User: The target is a group 1 truncated hemoglobin from an Oxalobacteraceae bacterium: MPSAIEQTIFDQYGGIPVVTEIVRDFYKRVMRRPNLRRYFLNVDVDHLIQHQIAFVSIAMGRMPHHYVGRNMRAAHQGRGITGASFNLMLELLSDTLNAHGFAENDVLQVLANVSTYKSQIVER

The starting design is a 68-residue minibinder: DSYFIDMIASFLFLVYLILYIRAEDSGDEEDKERLEKFRESFEEFLEELAEDNPQAAQLLNLLRAFEQ

Structure prediction before any mutation:
């Protein structure tokens, strides 16, 4: 097997530059809708997009070392989230991917990638 | 450090926007039901976080504004 190409889902979709372009284009479409645009007037949309792209990268199996190596728990209060909230997040993600026609193996891979961070953010 | 939580919440908000626009454009009851189910679960997730996470609080406010 040509193992040099155990490609992540990320590589199949064109990598960070393509994901960034898609998300920015999506927000252009959002801003063309007056009923939505008004809610974003005081929102730092670029900052929001940066977080969204970072998560997509992690979910698609890239770049876990792009963030600083600090403990990922909420720092100012020492609070993480509950295991129940983490599971709720996984259900939302799974339902979304299934509803949008992602292959079962791709959904499982995304859930696995996100789950590698469970111990860093769940306080139990 | 809440950085990973910020990424998760931000991504789920992107998903919400996609579902919202799909339901608005199609008018399909299936799309509206999918949006409603997602919104209920996402609001629950954000409510747990909002007390201690400013970005989650901001996203919760946005989510609730979209219901109006």
């Amino acid at each position: 097997m040509p193992s040099a190409i155990e490609q992540t889902i990320f590589d199949q979709y064109g990598g960070i530059p393509v994901v960034t372009e898609i998300v920015r284009d999506f927000y252009k479409r959002v801003m063309r809708r007056p009923n939505l645009r008004r809610y974003f007037l005081n929102v730092d949309v670029d900052h929001l997009i940066q977080h969204q792209i970072a998560f997509v990268s992690i979910a698609m199996g890239r770049m876990p070392h792009h963030y600083v190596g600090r403990n990922m728990r909420a720092a100012h209060q020492g609070r993480g989230i509950t295991g129940a909230s983490f599971n709720l997040m996984l259900e939302l993600l799974s339902d979304t991917l299934n509803a949008h026609g992602f292959a079962e193996n791709d959904v499982l891979q995304v859930l696995a990638n996100v789950s590698t961070y469970k111990s860093q953010i769940v306080e139990r | 450090d809440s950085y990973f939580i910020d990424m998760i919440a931000s991504f789920l908000f992107l998903v919400y926007l996609i579902l919202y626009i799909r339901a608005e454009d199609s008018g399909d009851e299936e799309d509206k039901e999918r949006l409603e189910k997602f919104r209920e679960s996402f609001e629950e997730f954000l409510e747990e976080l909002a007390e201690d996470n400013p970005q989650a609080a901001q996203l919760l406010n946005l989510l609730r504004a979209f219901e109006q």

Where does it sit?

Advisor: Binder helix 1 lies along a largely hydrophobic surface that includes target F26, F40, F55 and M89, with binder E24 and D25 forming salt bridges to target R33. Helix 2 meets target I81, S85 and L92, while helix 3 covers target Y39. All structures and binding outcomes here are computed predictions, with no experiment behind them.

User: Call the best design so far the incumbent. True or false: F11→T + F38→W barely alters its predicted binding.

Advisor: False; predicted binding deteriorates sharply. Binder F11 touches target F55, V56 and L93, whereas threonine reaches only F55. The ring at binder 38 shifts from target L92 to L88. Either change could be responsible.

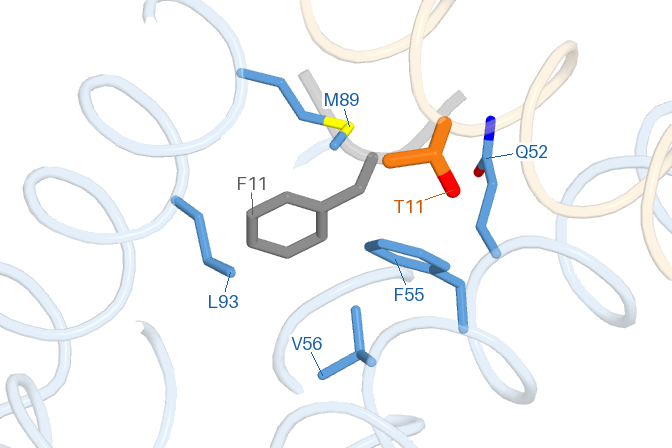
F11→T, with the old side chain gray, the new one orange, and target residues including F55, V56 and L93 blue. Only one of the repeated predictions is pictured each time, with dashes for its possible hydrogen bonds; some don't hold up in repeat predictions, and the text doesn't count them.

User: Is F11→I + L14→E + E48→S predicted to improve on the incumbent?

Advisor: No, it is a large step backward, with no reliable placement on the target. Binder L14 normally lies against target F26 and Q52, where burying a charge may be costly. Binder F11's packing and E48's hydrogen bond to target S85 are also at stake.

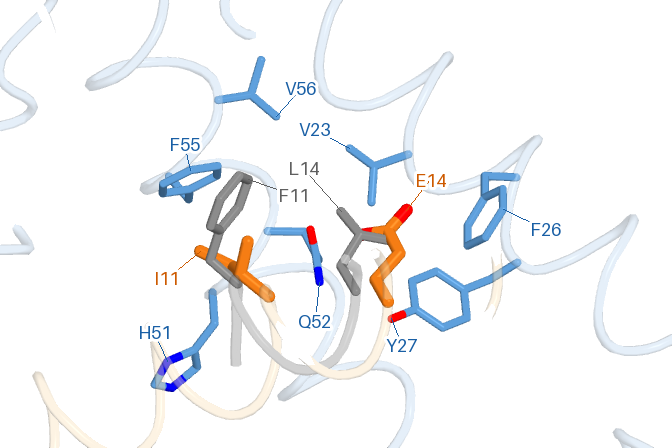
F11→I and L14→E near target F26, Q52, F55 and V56.

User: Characterise the effect of Y3→F + S41→W.

Advisor: Very unfavourable: predicted binding suffers, and the pose is uncertain. Binder Y3, beside target Y67, loses its hydroxyl, while the small S41, against target L92, becomes bulky. Crowding is plausible but unconfirmed.

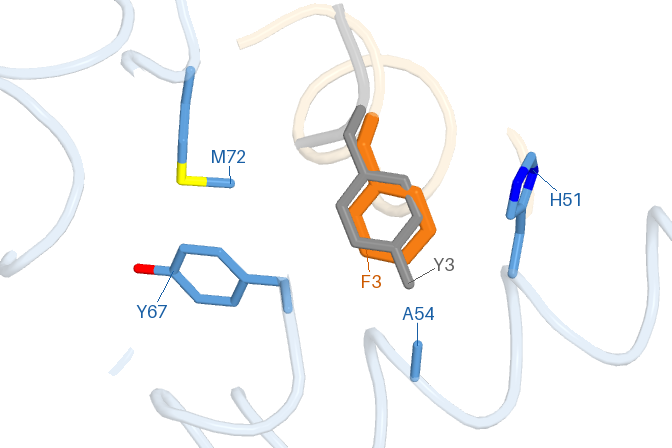
Y3→F laid onto the earlier design's pose, near target H51, Y67 and M72.

User: If built, would F13→L + E24→T beat the incumbent?

Advisor: Probably not; it is predicted to fall short. Leucine at binder 13 keeps target L48 but loses the aromatic partner F40. Threonine, shorter than glutamate and uncharged, gives up the salt bridge to target R33 and the hydrogen bond to N35. Both losses may matter.

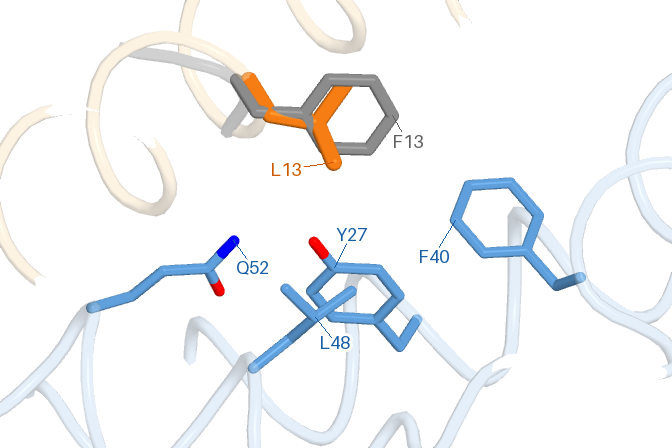
F13→L beside target F40 and L48.

User: Does candidate I21→W + S41→M + F45→I bind less or more avidly?

Advisor: Far less avidly, by prediction, and without a dependable pose. Binder I21 nestles among target F26, R33 and L36, where tryptophan may not fit. The other changes could disturb helix 2's packing against target S85, M89 and L92.

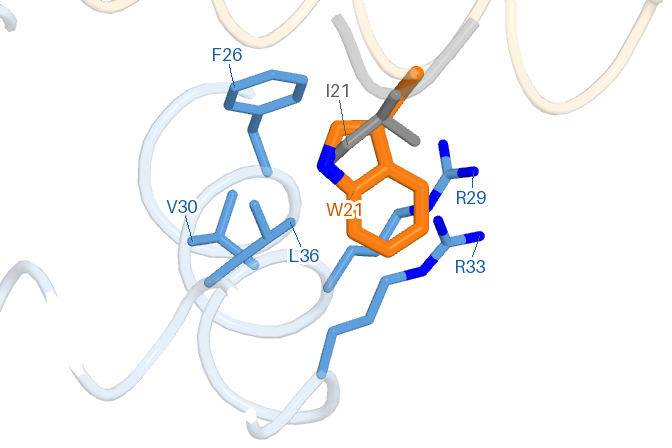
I21→W among target F26, R33 and L36.

User: How would you describe the impact of L12→M + E48→N?

Advisor: Negligible, the prediction suggests, so the incumbent stays. Binder 12 trades target L92 for I81 and M89, and binder 48 trades its hydrogen bond to target S85 for contact with R79. The exchanges may balance.

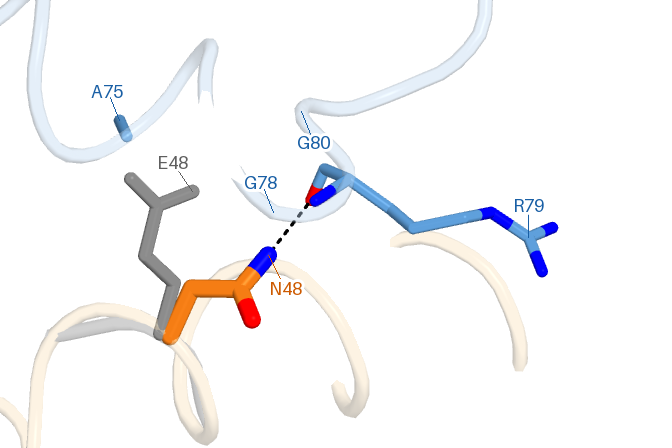
E48→N near target R79 and G80, with the old binder laid onto the new pose.

User: True or false: L14→H + Y20→Q + E48→T makes little difference.

Advisor: False; modelled binding deteriorates badly, and no clear pose emerges. Binder L14 and Y20 ordinarily cover target F26 and L36 respectively. More polar replacements may suit those greasy partners poorly, though no change is isolated.

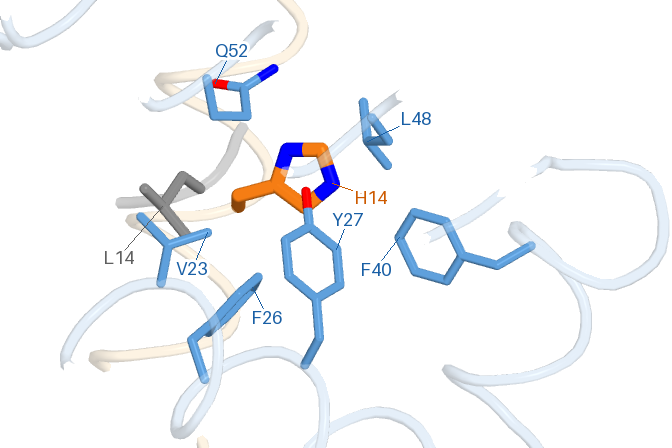
L14→H near target F26, Y27 and Q52.

User: Is L14→I + I18→L a predicted improvement?

Advisor: No, a major step backward, with the binder's position unresolved. Both original residues touch target F26. Since the changes preserve size and hydrophobicity, side-chain shape probably matters at one or both positions.

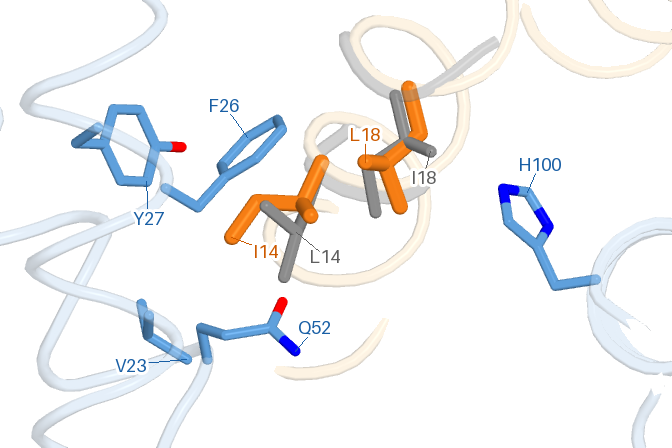
L14→I and I18→L around target F26, Q52 and H100.

User: Characterise the effect of F4→Y + L17→F.

Advisor: Strongly unfavourable for predicted binding, leaving no trustworthy pose. Binder F4 sits among target I58, M72, Y117 and I121, and binder L17 among target F26, Y27 and F40. An added hydroxyl or a larger side chain may be hard to accommodate there.

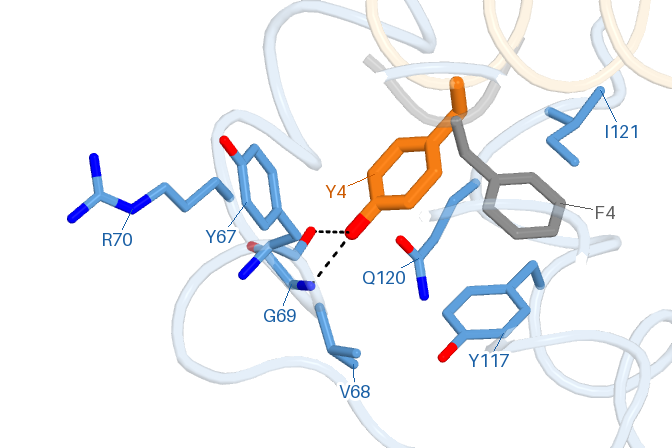
F4→Y near target Y67, Y117 and I121.

User: Would S2→N + F11→G beat the incumbent if built?

Advisor: Most likely, yes: predicted binding improves, making this the new incumbent. Binder S2 only grazes target A75, whereas asparagine hydrogen-bonds to the target Q120 backbone. Glycine surrenders most of F11's packing, but binder I5, L12 and L19 gain target I121, M89 and T96 respectively. Removing the side chain may let the helix settle differently, though neither change alone can be credited.

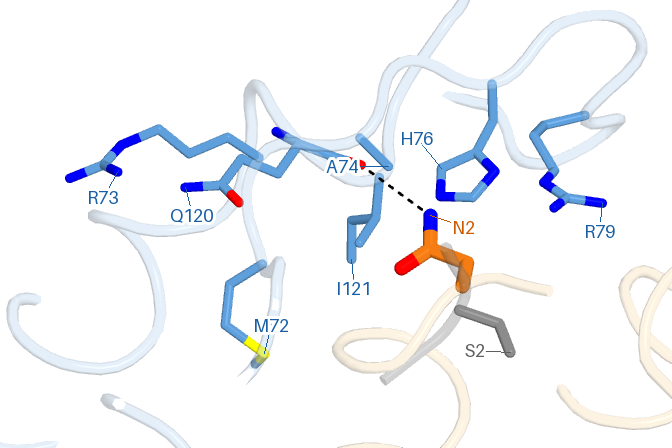
S2→N near target M72, Q120 and I121.

User: Does candidate D25→E + S41→I bind less or more avidly?

Advisor: About equally avidly, as modelled, so neither change is kept. Glutamate preserves the salt bridge to target R33. Isoleucine adds target M89 to serine's contacts with L88 and L92, while binder R22 loses a hydrogen bond to target H100.

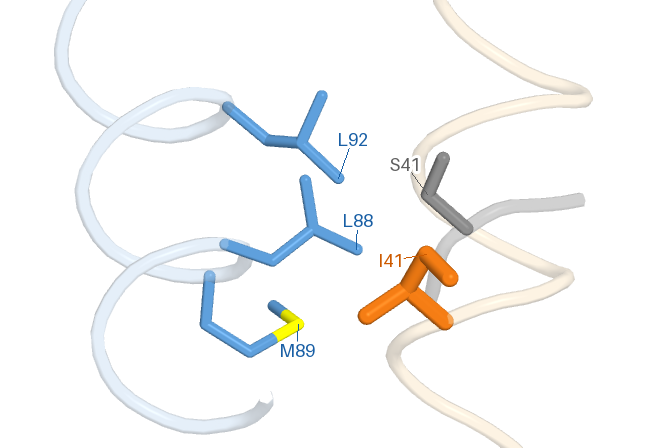
S41→I beside target L88, M89 and L92.

User: What is the impact of F4→S + L49→A + D52→V?

Advisor: Positive, by prediction, and all three carry forward. Binder 4 exchanges ring packing on target M72, Y117 and Q120 for a hydrogen bond to Q120, whose backbone also pairs with binder D1. Alanine still reaches target I81. Valine rests against target H76, R79 and G80, a stretch that aspartate hardly engages. Either region could supply the gain.

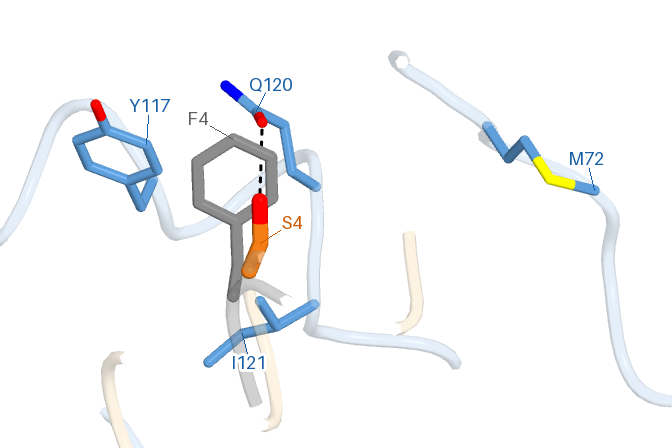
F4→S near target M72, Y117 and Q120.

User: True or false: I8→F + Q55→Y leaves binding much as it is.

Advisor: False; predicted binding improves, and this candidate becomes the incumbent. Phenylalanine keeps isoleucine's contacts with target F55 and I121 and extends to F86, L90 and V114, apparently filling a hydrophobic pocket. Tyrosine replaces a hydrogen bond to target H51 with packing against H47 and H51. Both rings may contribute.

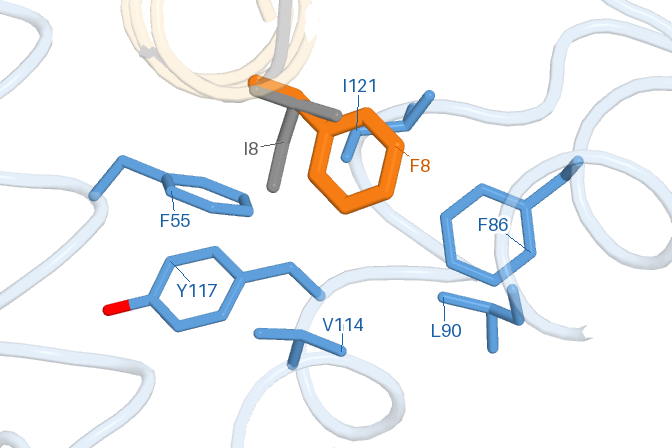
I8→F among target F55, F86, L90, V114 and I121.

User: Is V15→T + L17→F predicted to be an improvement?

Advisor: No, a step backward. Binder 15 still meets target T96, and binder 17 still meets target F26, Y27 and F40, so their own contacts explain little. Binder F13 loses target F40, perhaps displaced by the new ring.

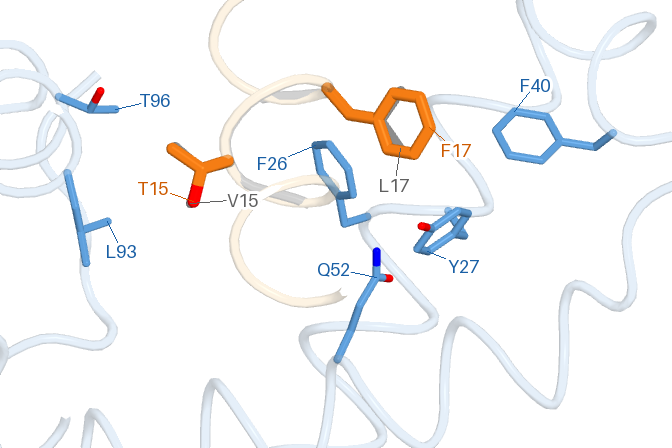
L17→F and V15→T near target F26, Y27, F40 and T96.

User: Characterise the effect of S4→W + R34→K + V52→D.

Advisor: Unfavourable: computed binding suffers. Tryptophan contacts target M63, Y67, Y117 and Q120, but the hydrogen bonds from binder positions 1 and 4 to Q120 disappear. Lysine scarcely reaches arginine's partner, target A99. Aspartate gives up valine's packing on target R79 and G80 and sits near target E123, where like charges may repel.

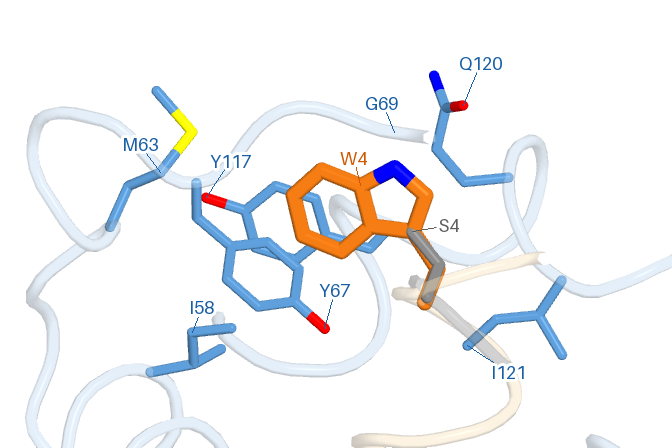
S4→W near target M63, Y67, Y117 and Q120.

User: Assuming M7→H + F42→L were built, would it beat the incumbent?

Advisor: Probably not; they are predicted to be even, and the incumbent stands. Histidine retains target A54 and Y117 while exchanging F55 and I58 for H51. Leucine, like phenylalanine, touches target M89. New packing elsewhere may offset binder D1's lost bond to target Q120.

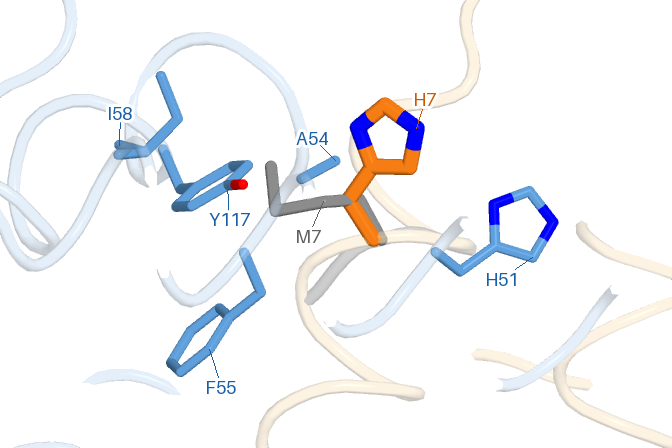
M7→H among target H51, A54, F55, I58 and Y117.

User: Does candidate F42→R + A65→G + F66→V bind less or more avidly?

Advisor: Much less avidly, the prediction says, with no credible pose. Arginine puts a charge where binder F42 meets target M89. Glycine may loosen the binder helix beside target Y39, and valine removes a ring spanning target L36, Y39 and F40. Their effects cannot be separated.

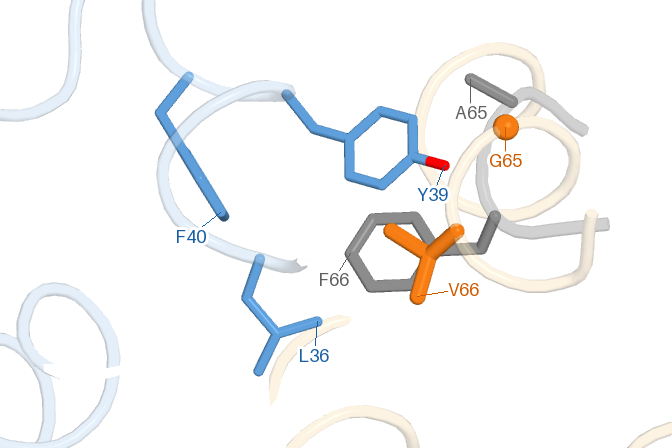
F66→V and A65→G beside target L36, Y39 and F40.

User: How would you describe the impact of L19→Y + F38→M + E51→R?

Advisor: Strongly negative, as modelled. Binder 19 moves from target T96 to H100, and binder 38 keeps target L92 but loses M89. Arginine forfeits glutamate's hydrogen bond to the target G80 backbone and only brushes target R79, possibly through charge repulsion.

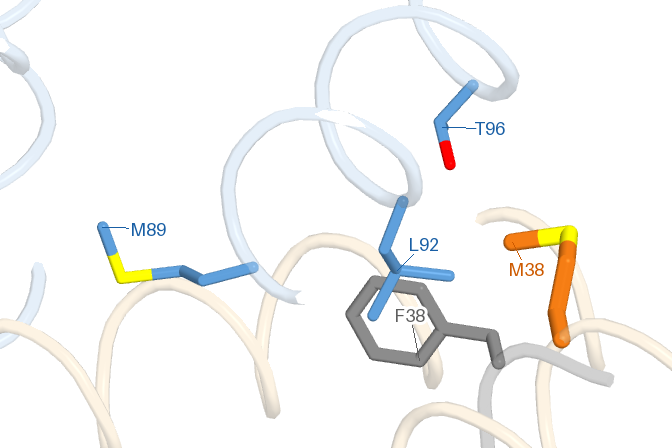
F38→M near target M89, L92 and T96.

User: True or false: Y20→F + F66→M changes binding very little.

Advisor: True, by prediction, so the incumbent remains. Binder 20 contacts target L36 with or without its hydroxyl. Methionine keeps target Y39 but loses L36 and F40, suggesting that a ring at binder 66 is dispensable.

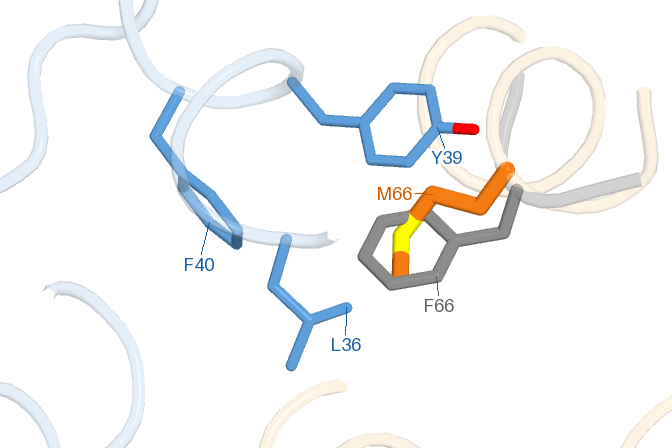
F66→M beside target L36, Y39 and F40.

User: Which design comes out best?

Advisor: The one carrying S2→N + F4→S + I8→F + F11→G + L49→A + D52→V + Q55→Y. It is predicted to bind far better than the start, with a confidently modelled interface.

Its sequence is: DNYSIDMFASGLFLVYLILYIRAEDSGDEEDKERLEKFRESFEEFLEEAAEVNPYAAQLLNLLRAFEQ

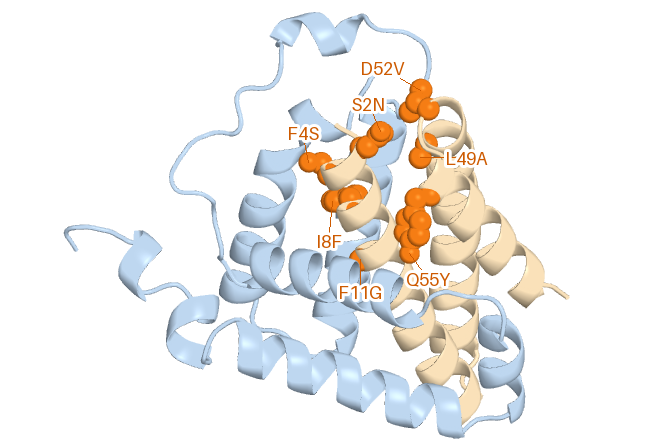
The final complex, with the target pale blue, the binder pale orange and side chains differing from the start as orange spheres.

User: What does this target want from a binder?

Advisor: The predictions favour a closely fitted hydrophobic helix 1, although grouped changes make each preference an inference. Binder F8 fills the pocket around target F55, F86 and L90. Aliphatic binder L14, L17, I18 and I21 surround target F26, and binder F13 meets target F40. Binder F38 and F45 add packing on target M89, and binder Y55 on target H47 and H51.

More bulk is not always favoured. Glycine at binder 11 and serine at 4 appear in improving candidates, with binder S4 and D1 hydrogen-bonding to target Q120. The favoured design also keeps acidic residues at binder 24 and 25 facing target R33, and binder E51 and V52 against target R79 and G80. Binder 7, 12, 20 and 66 tolerate some variation.

The predictions argue against polar or differently branched residues at binder 14, aromatic rings at 17 and 21, and like charges near target R79 or E123.